Interviewer: This site on citrate lyase subunit beta poses a mixed chemical problem: a binder must satisfy backbone hydrogen-bonding groups, cover greasy side chains and accommodate the charges among them.

The target sequence is: MVKAGIDVIRLPKVETAEMMTELVNLVEEAEKEFGREVGSTRVMAAIESALGVVNAYGIASSTDRMMGIALSAEDYTTDMKTHRYPDGAELQYARNAILHAARAAGVSAFDTVFTNMDDPDGFYRETEYIHQLGFDGKSLVNPRQIEMVNSVFEPTEKEIVNAQT

The starting design, a 63-residue minibinder, is: RPLLPPPDGDYEVDLTDPDILFEFEYIPGSDLVIANENVLPDGSLLFAYRDRDDPNRIRFERV

The predicted pose of the binder on its target:
């Protein structure tokens, strides 16, 4: 952990603020053991359940080390007894709850992976959608997806003109 | 295709192969190294992260 120059530790399946404070205690012990500045390693929470979504603000504001919260949709849809669909209706509440919790806590929000490498149009549409909502980043599965994410996050001339009217 | 390392070994995953998929976190404009924590069956911790200097490489570190 410390030897690799890791800046952020992402904890999966977070459902409570206590899970984050427990992680922070372990990180602080590691920082002392390896002579790093206490507080220098930040944390991130992946939310993968209905309970995690309901508790999102408490999770996001649980520690000063929090850099962001993320939706991990695969286990989340299993918990909700549904599946991933192209229009993302099954994720609408989770995405908005996580985004609002992150904004209220002053931290970043991250969207879930898109795993269908044979559907670049679907990847573009999902990435554009979460950028429009206000997400700060996205979990990816291959570096080939990076260029598309960077392209979507750059403002277009039309977006600049519309914001000025 | 198995993407997770053996529990008792360090190794790397090479993402230049387009058939290899492994989750990592991406923030446009940021060079932060974000490591995913996993608890192995023996209770030890495995951290997986994308290499700062080689963006096509995933490293695994067990603690």

How do the two meet?

Designer: The binder's first strand pairs with the target's Lys138 and Leu140, its second with the target's Asp7, Val8 and Arg10, and a loop runs past the target's Asn142. All the structures and binding effects here come from computation, not measurement.

Interviewer: The first round is E25M. Where does it stand against the start?

Designer: Behind it, in predicted binding. The binder's Glu25, on the first strand, forms a salt bridge with the target's Arg10 and a hydrogen bond to its Ser139. Methionine can do neither in the same way, which may matter, but the variant has no reliable pose to inspect. The start remains the best design so far.

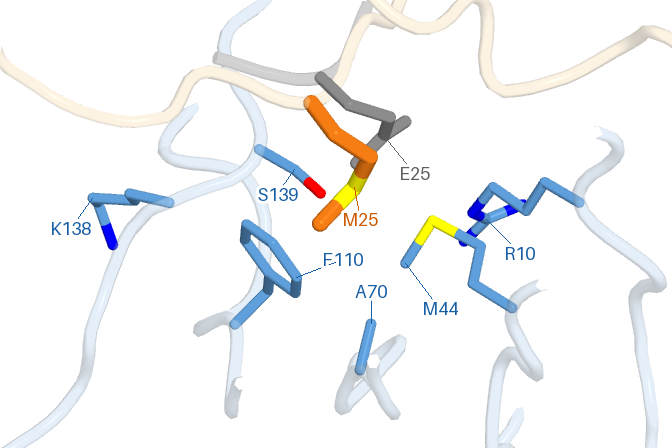
E25M near the target's Arg10, Met44, Phe110 and Ser139, with the old side chain gray, the new one orange and target residues blue. These views use one predicted model apiece and draw its polar contacts as dashes; the text counts only contacts that most of the models share.

Interviewer: How does binding shift, if at all, with E37V?

Designer: It shifts upward in the prediction. On the binder's second strand, Glu37 offers only a backbone hydrogen bond to the target's Arg10. Valine keeps that and adds packing against the target's Ile9 and Leu11, so a nonpolar, strand-friendly residue seems to suit this spot. E37V carries forward.

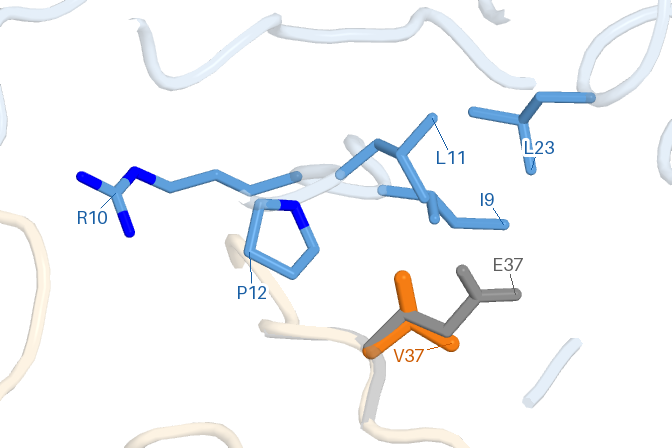
E37V beside the target's Ile9, Arg10 and Leu11.

Interviewer: What verdict would you give D17N?

Designer: Neutral; predicted binding is about flat. The binder's loop residue Asp17 hydrogen-bonds through its backbone to the target's Asn142, whereas asparagine only grazes it. Neither that bond nor the charge appears decisive, and Asp17 stays.

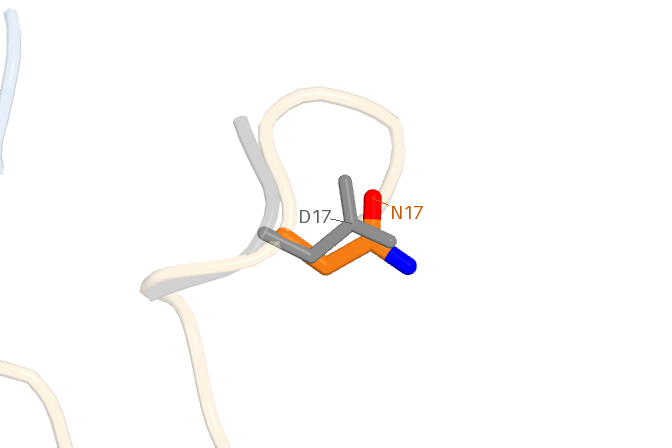
D17N, with no target residue close enough to draw.

Interviewer: Does F24Y make the binder stick better?

Designer: No, predicted binding is much worse. The binder's Phe24, on the first strand, lies against the target's Leu140, Asn142, Pro143 and Ile146. Tyrosine keeps the backbone bond to Leu140 but loses Ile146. I infer that this largely nonpolar niche accommodates the added hydroxyl poorly.

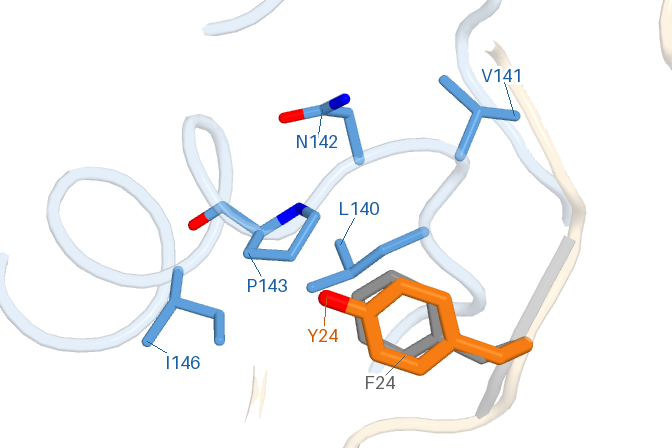
F24Y among the target's Leu140, Asn142, Pro143 and Ile146.

Interviewer: Is binding enhanced by V37L?

Designer: No, it is computed to be essentially unaltered. Leucine keeps the target's Ile9 and the backbone bond to its Arg10, but lets go of its Leu11. Small gains and losses elsewhere may cancel. Valine stays.

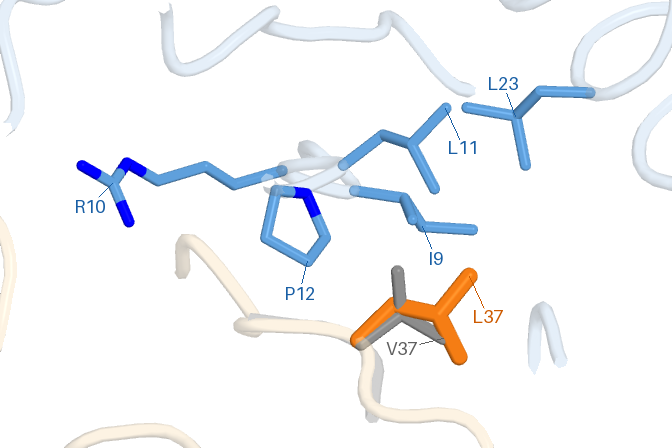
V37L next to the target's Ile9, Arg10 and Leu11.

Interviewer: Where does I20V together with E25M stand against the best design so far?

Designer: Ahead of it, by prediction. In the binder's loop, Val20 keeps the backbone bond that isoleucine makes to the target's Asn142. Met25 gives up glutamate's salt bridge and hydrogen bond, but packs against the target's Arg10, Met44, Phe110 and Ser139, as a flexible, nonpolar chain can. Both substitutions carry forward.

Interviewer: Yet E25M alone is a setback in the first round.

Designer: Yes, but here it comes with Val20 and Val37. Its effect may depend on that context, and neither new substitution can take the credit alone.

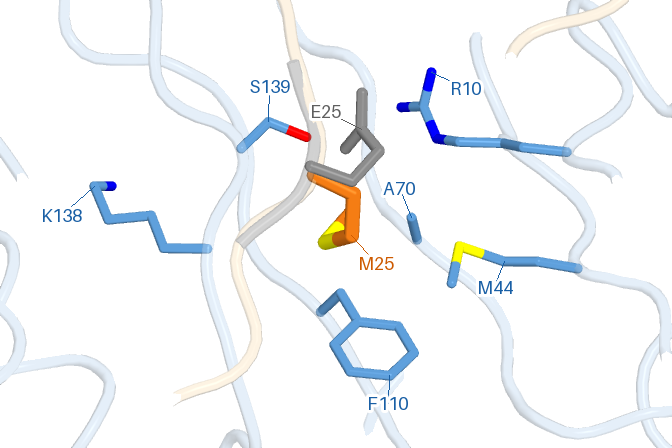
E25M with the target's Arg10, Met44, Phe110 and Ser139.

Interviewer: Which way does binding shift with I34E and F47S?

Designer: Sharply downward, as modelled. The binder's Ile34, on the second strand, covers the target's Val8 and Met44, while Phe47, on the third, covers the target's Met1, Ile6 and Ile9. A charge and a small polar group are plausibly poor replacements, but no dependable pose emerges and their effects cannot be separated.

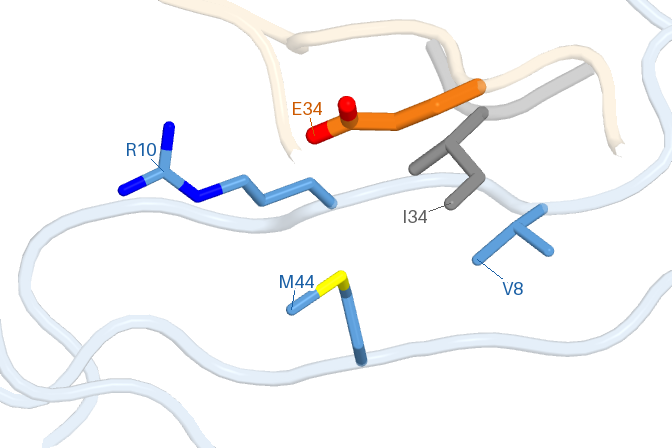
I34E near the target's Val8, Arg10 and Met44.

Interviewer: And your verdict on F24L?

Designer: Strongly unfavourable; predicted binding falls. Leucine still packs on the target's Leu140 and keeps the backbone bond there, but no longer reaches its Asn142, Pro143 or Ile146. Being greasy is apparently not enough without the ring's broad face.

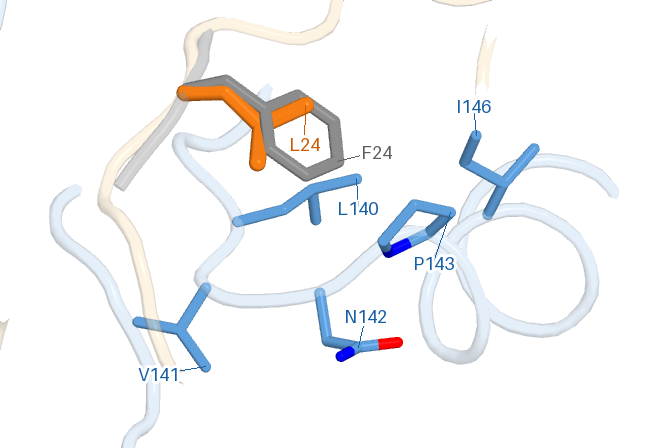
F24L facing the target's Leu140, Asn142, Pro143 and Ile146.

Interviewer: Do I34L and V37S together improve binding?

Designer: No, they are predicted to make it far worse. The binder's Leu34 retains the target's Val8 but loses its Met44. Ser37 adds a hydrogen bond to the backbone of the target's Arg10, yet gives up valine's packing on its Ile9 and Leu11. The new bond seems poor compensation, though either substitution could drive the drop.

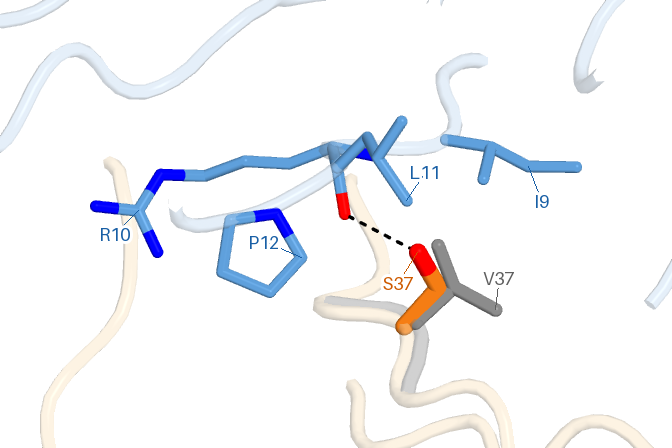
V37S alongside the target's Ile9, Arg10 and Leu11.

Interviewer: Is binding enhanced by D17G with R50V?

Designer: No, greatly diminished in the prediction. Like aspartate here, the binder's Gly17 only skims the target's Asn142. Arg50, on the binder's third strand, brushes the target's Ile146, and valine makes no lasting contact. The binder's Pro18 also slips off the target's Arg144. Glycine might loosen the loop, but these contacts hardly explain so large a loss.

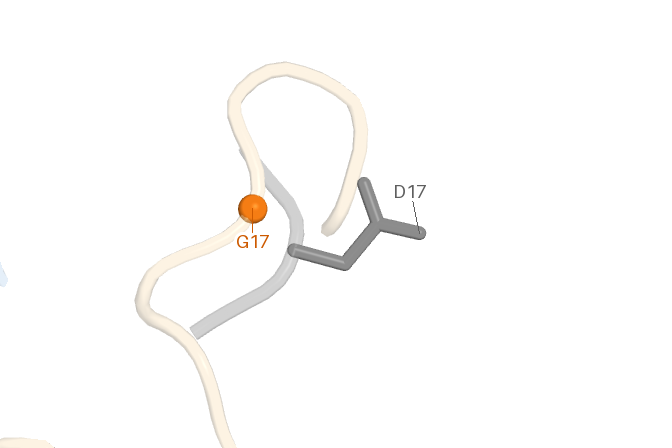
D17G, with no target residue near enough to show.

Interviewer: Where does N36D stand relative to the best design so far?

Designer: It is predicted to come out ahead. The binder's Asn36, on the second strand, hydrogen-bonds to the target's Arg10. Aspartate, nearly the same shape but negatively charged, turns that into a salt bridge, the likely source of the gain. The backbone bond from the binder's Asp17 to the target's Asn142 also returns. N36D is kept.

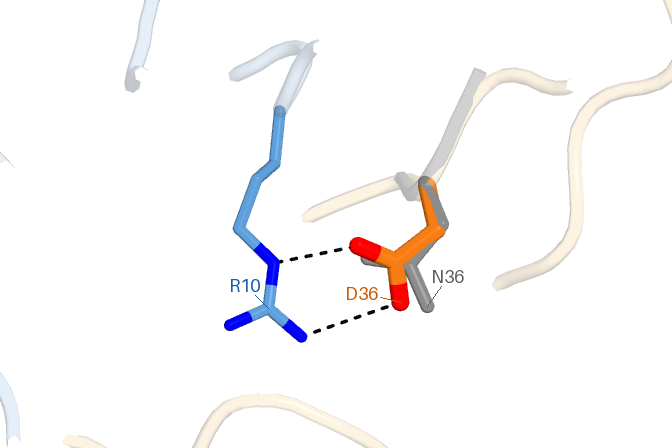
N36D and the target's Arg10.

Interviewer: How does binding shift with F24L plus M25S?

Designer: Steeply downward, by computation. The binder loses both the ring lying on the target's Leu140, Asn142 and Pro143 and the methionine reaching its Arg10, Met44 and Phe110. No trustworthy pose results. F24L is already damaging alone, so serine's share is unknown.

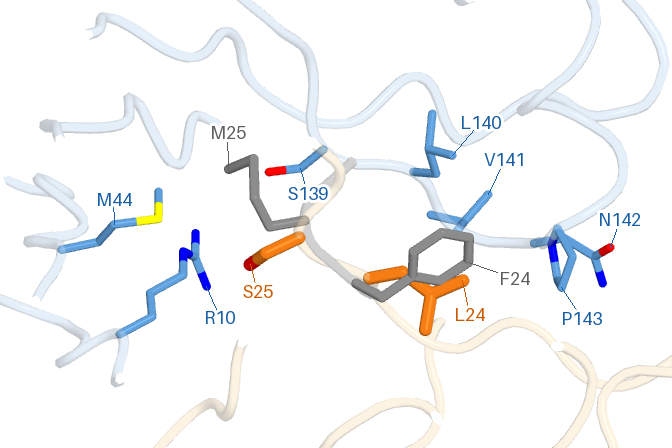
F24L and M25S near the target's Arg10, Met44, Leu140 and Pro143.

Interviewer: What is the verdict on L15E with A35I?

Designer: Very unfavourable for predicted binding. The binder's loop residue Leu15 packs on the target's Pro143 and makes a backbone bond to its Asn142; glutamate keeps only a glancing touch. On the second strand, Ile35 retains alanine's packing on the target's Ile6 and backbone bonds to its Val8 and Arg10. The visible loss is at position 15, but isoleucine's bulk could contribute too.

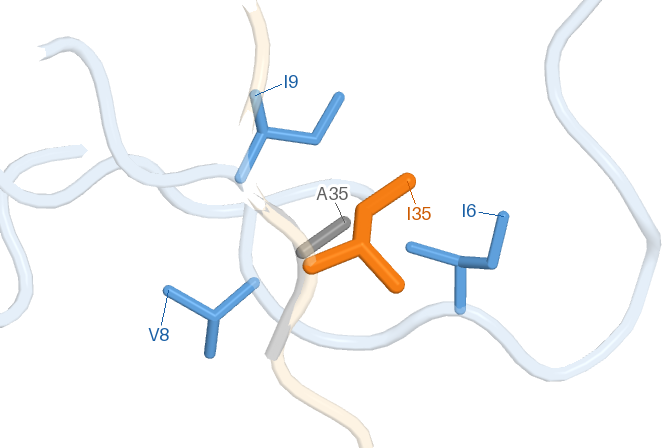
A35I beside the target's Ile6, Val8 and Ile9.

Interviewer: Does F24R help the binder stick?

Designer: No, modelled binding is far weaker. Arginine preserves the backbone bond to the target's Leu140 but none of phenylalanine's packing. A flexible, charged chain seems ill suited to a niche that takes a flat, nonpolar ring.

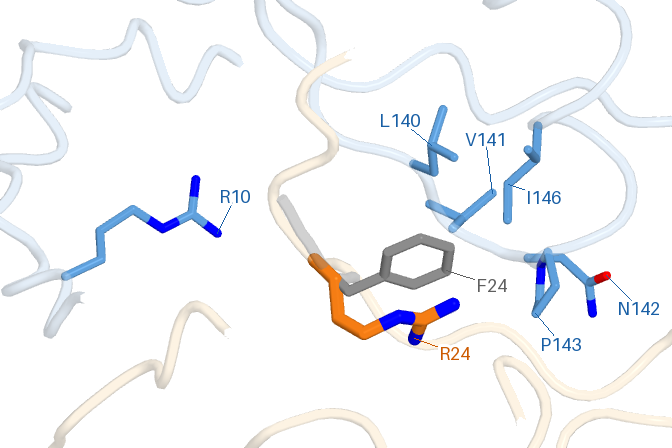
F24R near the target's Leu140, Asn142, Pro143 and Ile146.

Interviewer: Does L21Q enhance binding?

Designer: No, the prediction is essentially unchanged. The binder's loop residue Leu21 rests on the target's Met117 and Val141. Glutamine keeps Val141 and exchanges Met117 for a hydrogen bond to the backbone of the target's Thr115. It looks like an even trade, and leucine stays.

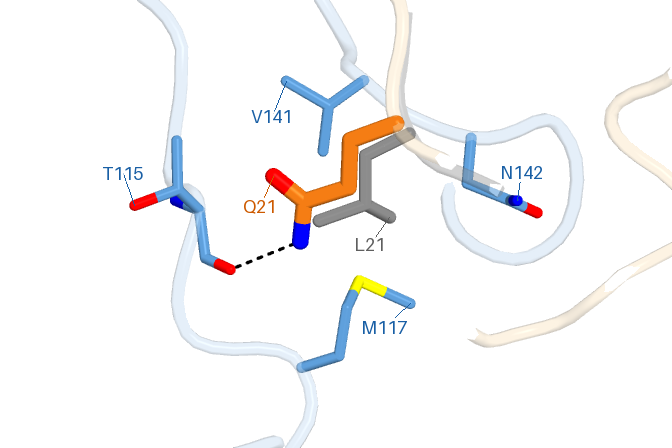
L21Q among the target's Thr115, Met117 and Val141.

Interviewer: Where does R50E stand?

Designer: Far behind the best design so far, in predicted binding. The binder's Arg50 has just a faint contact with the target's Ile146, and glutamate has nothing persistent. Elsewhere, the binder's Asp17, Pro18 and Ile34 lose contacts with the target's Asn142, Arg144 and Met44, respectively. Arginine may support the binder's own shape or charge balance, which would also fit the R50V pair, but its direct contact doesn't explain this.

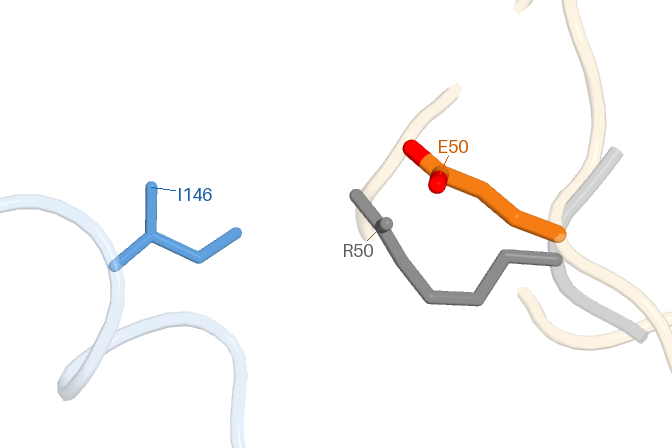
R50E near the target's Ile146.

Interviewer: Does binding shift with F47L?

Designer: Upward, according to the prediction. The binder's Phe47 packs at this stage on the target's Met1 and Ile9; leucine packs on its Ile6 and Ile9. The binder's Leu45 and Val63 also gain contact with the target's Leu26 and Phe34, respectively. Perhaps the smaller side chain lets this face settle closer. F47L carries forward.

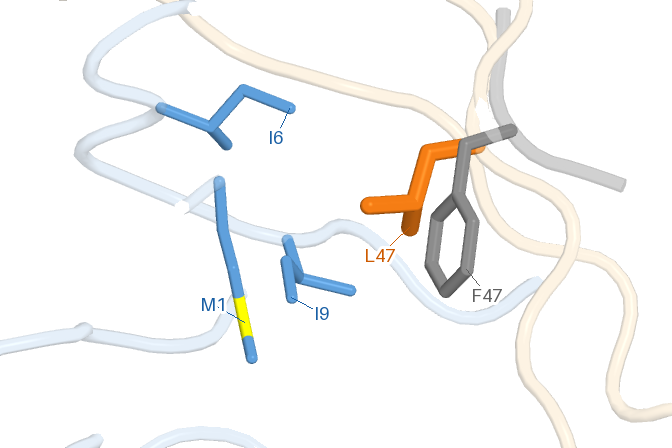
F47L with the target's Met1, Ile6 and Ile9.

Interviewer: What verdict does L47I get?

Designer: Unfavourable; predicted binding goes down. Isoleucine loses the target's Ile9 and only grazes its Met1 and Ile6, and the new contacts of the binder's Leu45 and Val63 disappear. The side chains are isomers, so branching next to the backbone probably fits less well here.

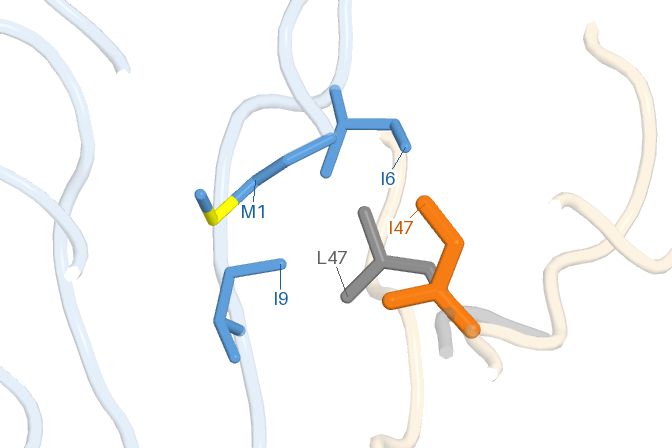
L47I by the target's Met1, Ile6 and Ile9.

Interviewer: With Leu47 in place, does F24L make the binder stick better?

Designer: No, it is again predicted to bind much worse. The backbone bond to the target's Leu140 survives, but the packing on its Leu140, Asn142, Pro143 and Ile146 is gone. The gains elsewhere apparently cannot replace the ring.

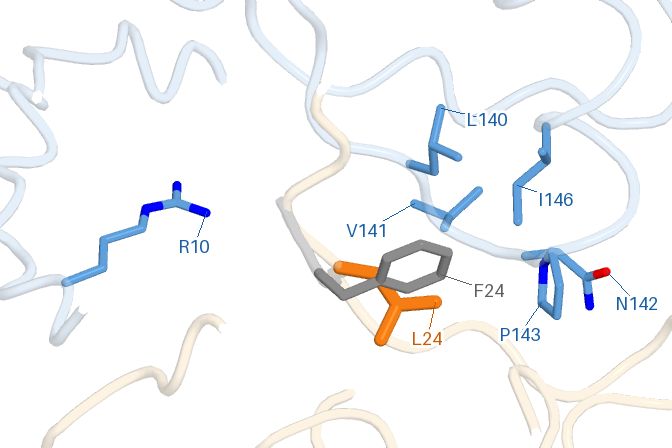
F24L opposite the target's Leu140, Asn142, Pro143 and Ile146.

Interviewer: Which design is best overall?

Designer: The one carrying I20V, E25M, N36D, E37V and F47L. It has a confidently modelled interface and is predicted to bind far better than the start.

Its sequence is: RPLLPPPDGDYEVDLTDPDVLFEFMYIPGSDLVIADVNVLPDGSLLLAYRDRDDPNRIRFERV

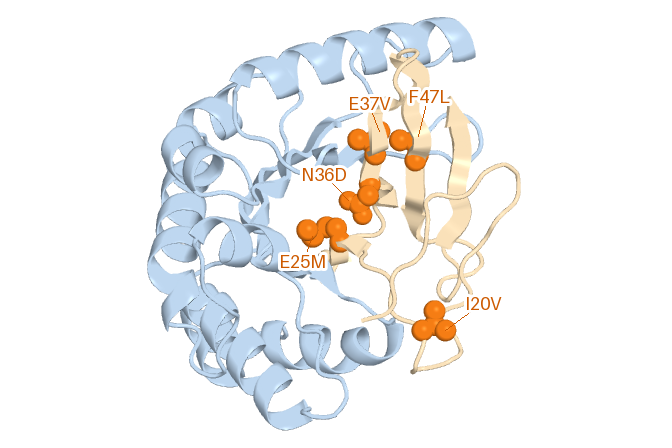
The whole final complex, with the target pale blue, the binder pale orange and side chains that differ from the start as orange spheres.

Interviewer: So what does this target want from a binder?

Designer: The predictions favor backbone pairing along the target's Asp7 to Arg10 and Lys138 to Val141, backed by well-fitted nonpolar side chains. The clearest preference is phenylalanine at binder position 24, over tyrosine, leucine or arginine. Position 37 suits valine or leucine against the target's Ile9, and position 47 suits leucine better than phenylalanine or isoleucine.

For the target's Arg10, they favor aspartate at binder position 36, alongside the salt bridge from the binder's Glu23. Methionine at binder position 25 reaches the target's Met44 and Phe110, but is favored only in the company of Val20 and Val37. Binder positions 17 and 21 tolerate asparagine and glutamine, respectively.

The binder's Leu15 and Ile34 look worth keeping, though that evidence comes from paired substitutions. Above all, the predictions argue against trading nonpolar packing for polar groups wholesale, losing the binder's Phe24 ring, or treating its Arg50 as dispensable just because it makes so little contact.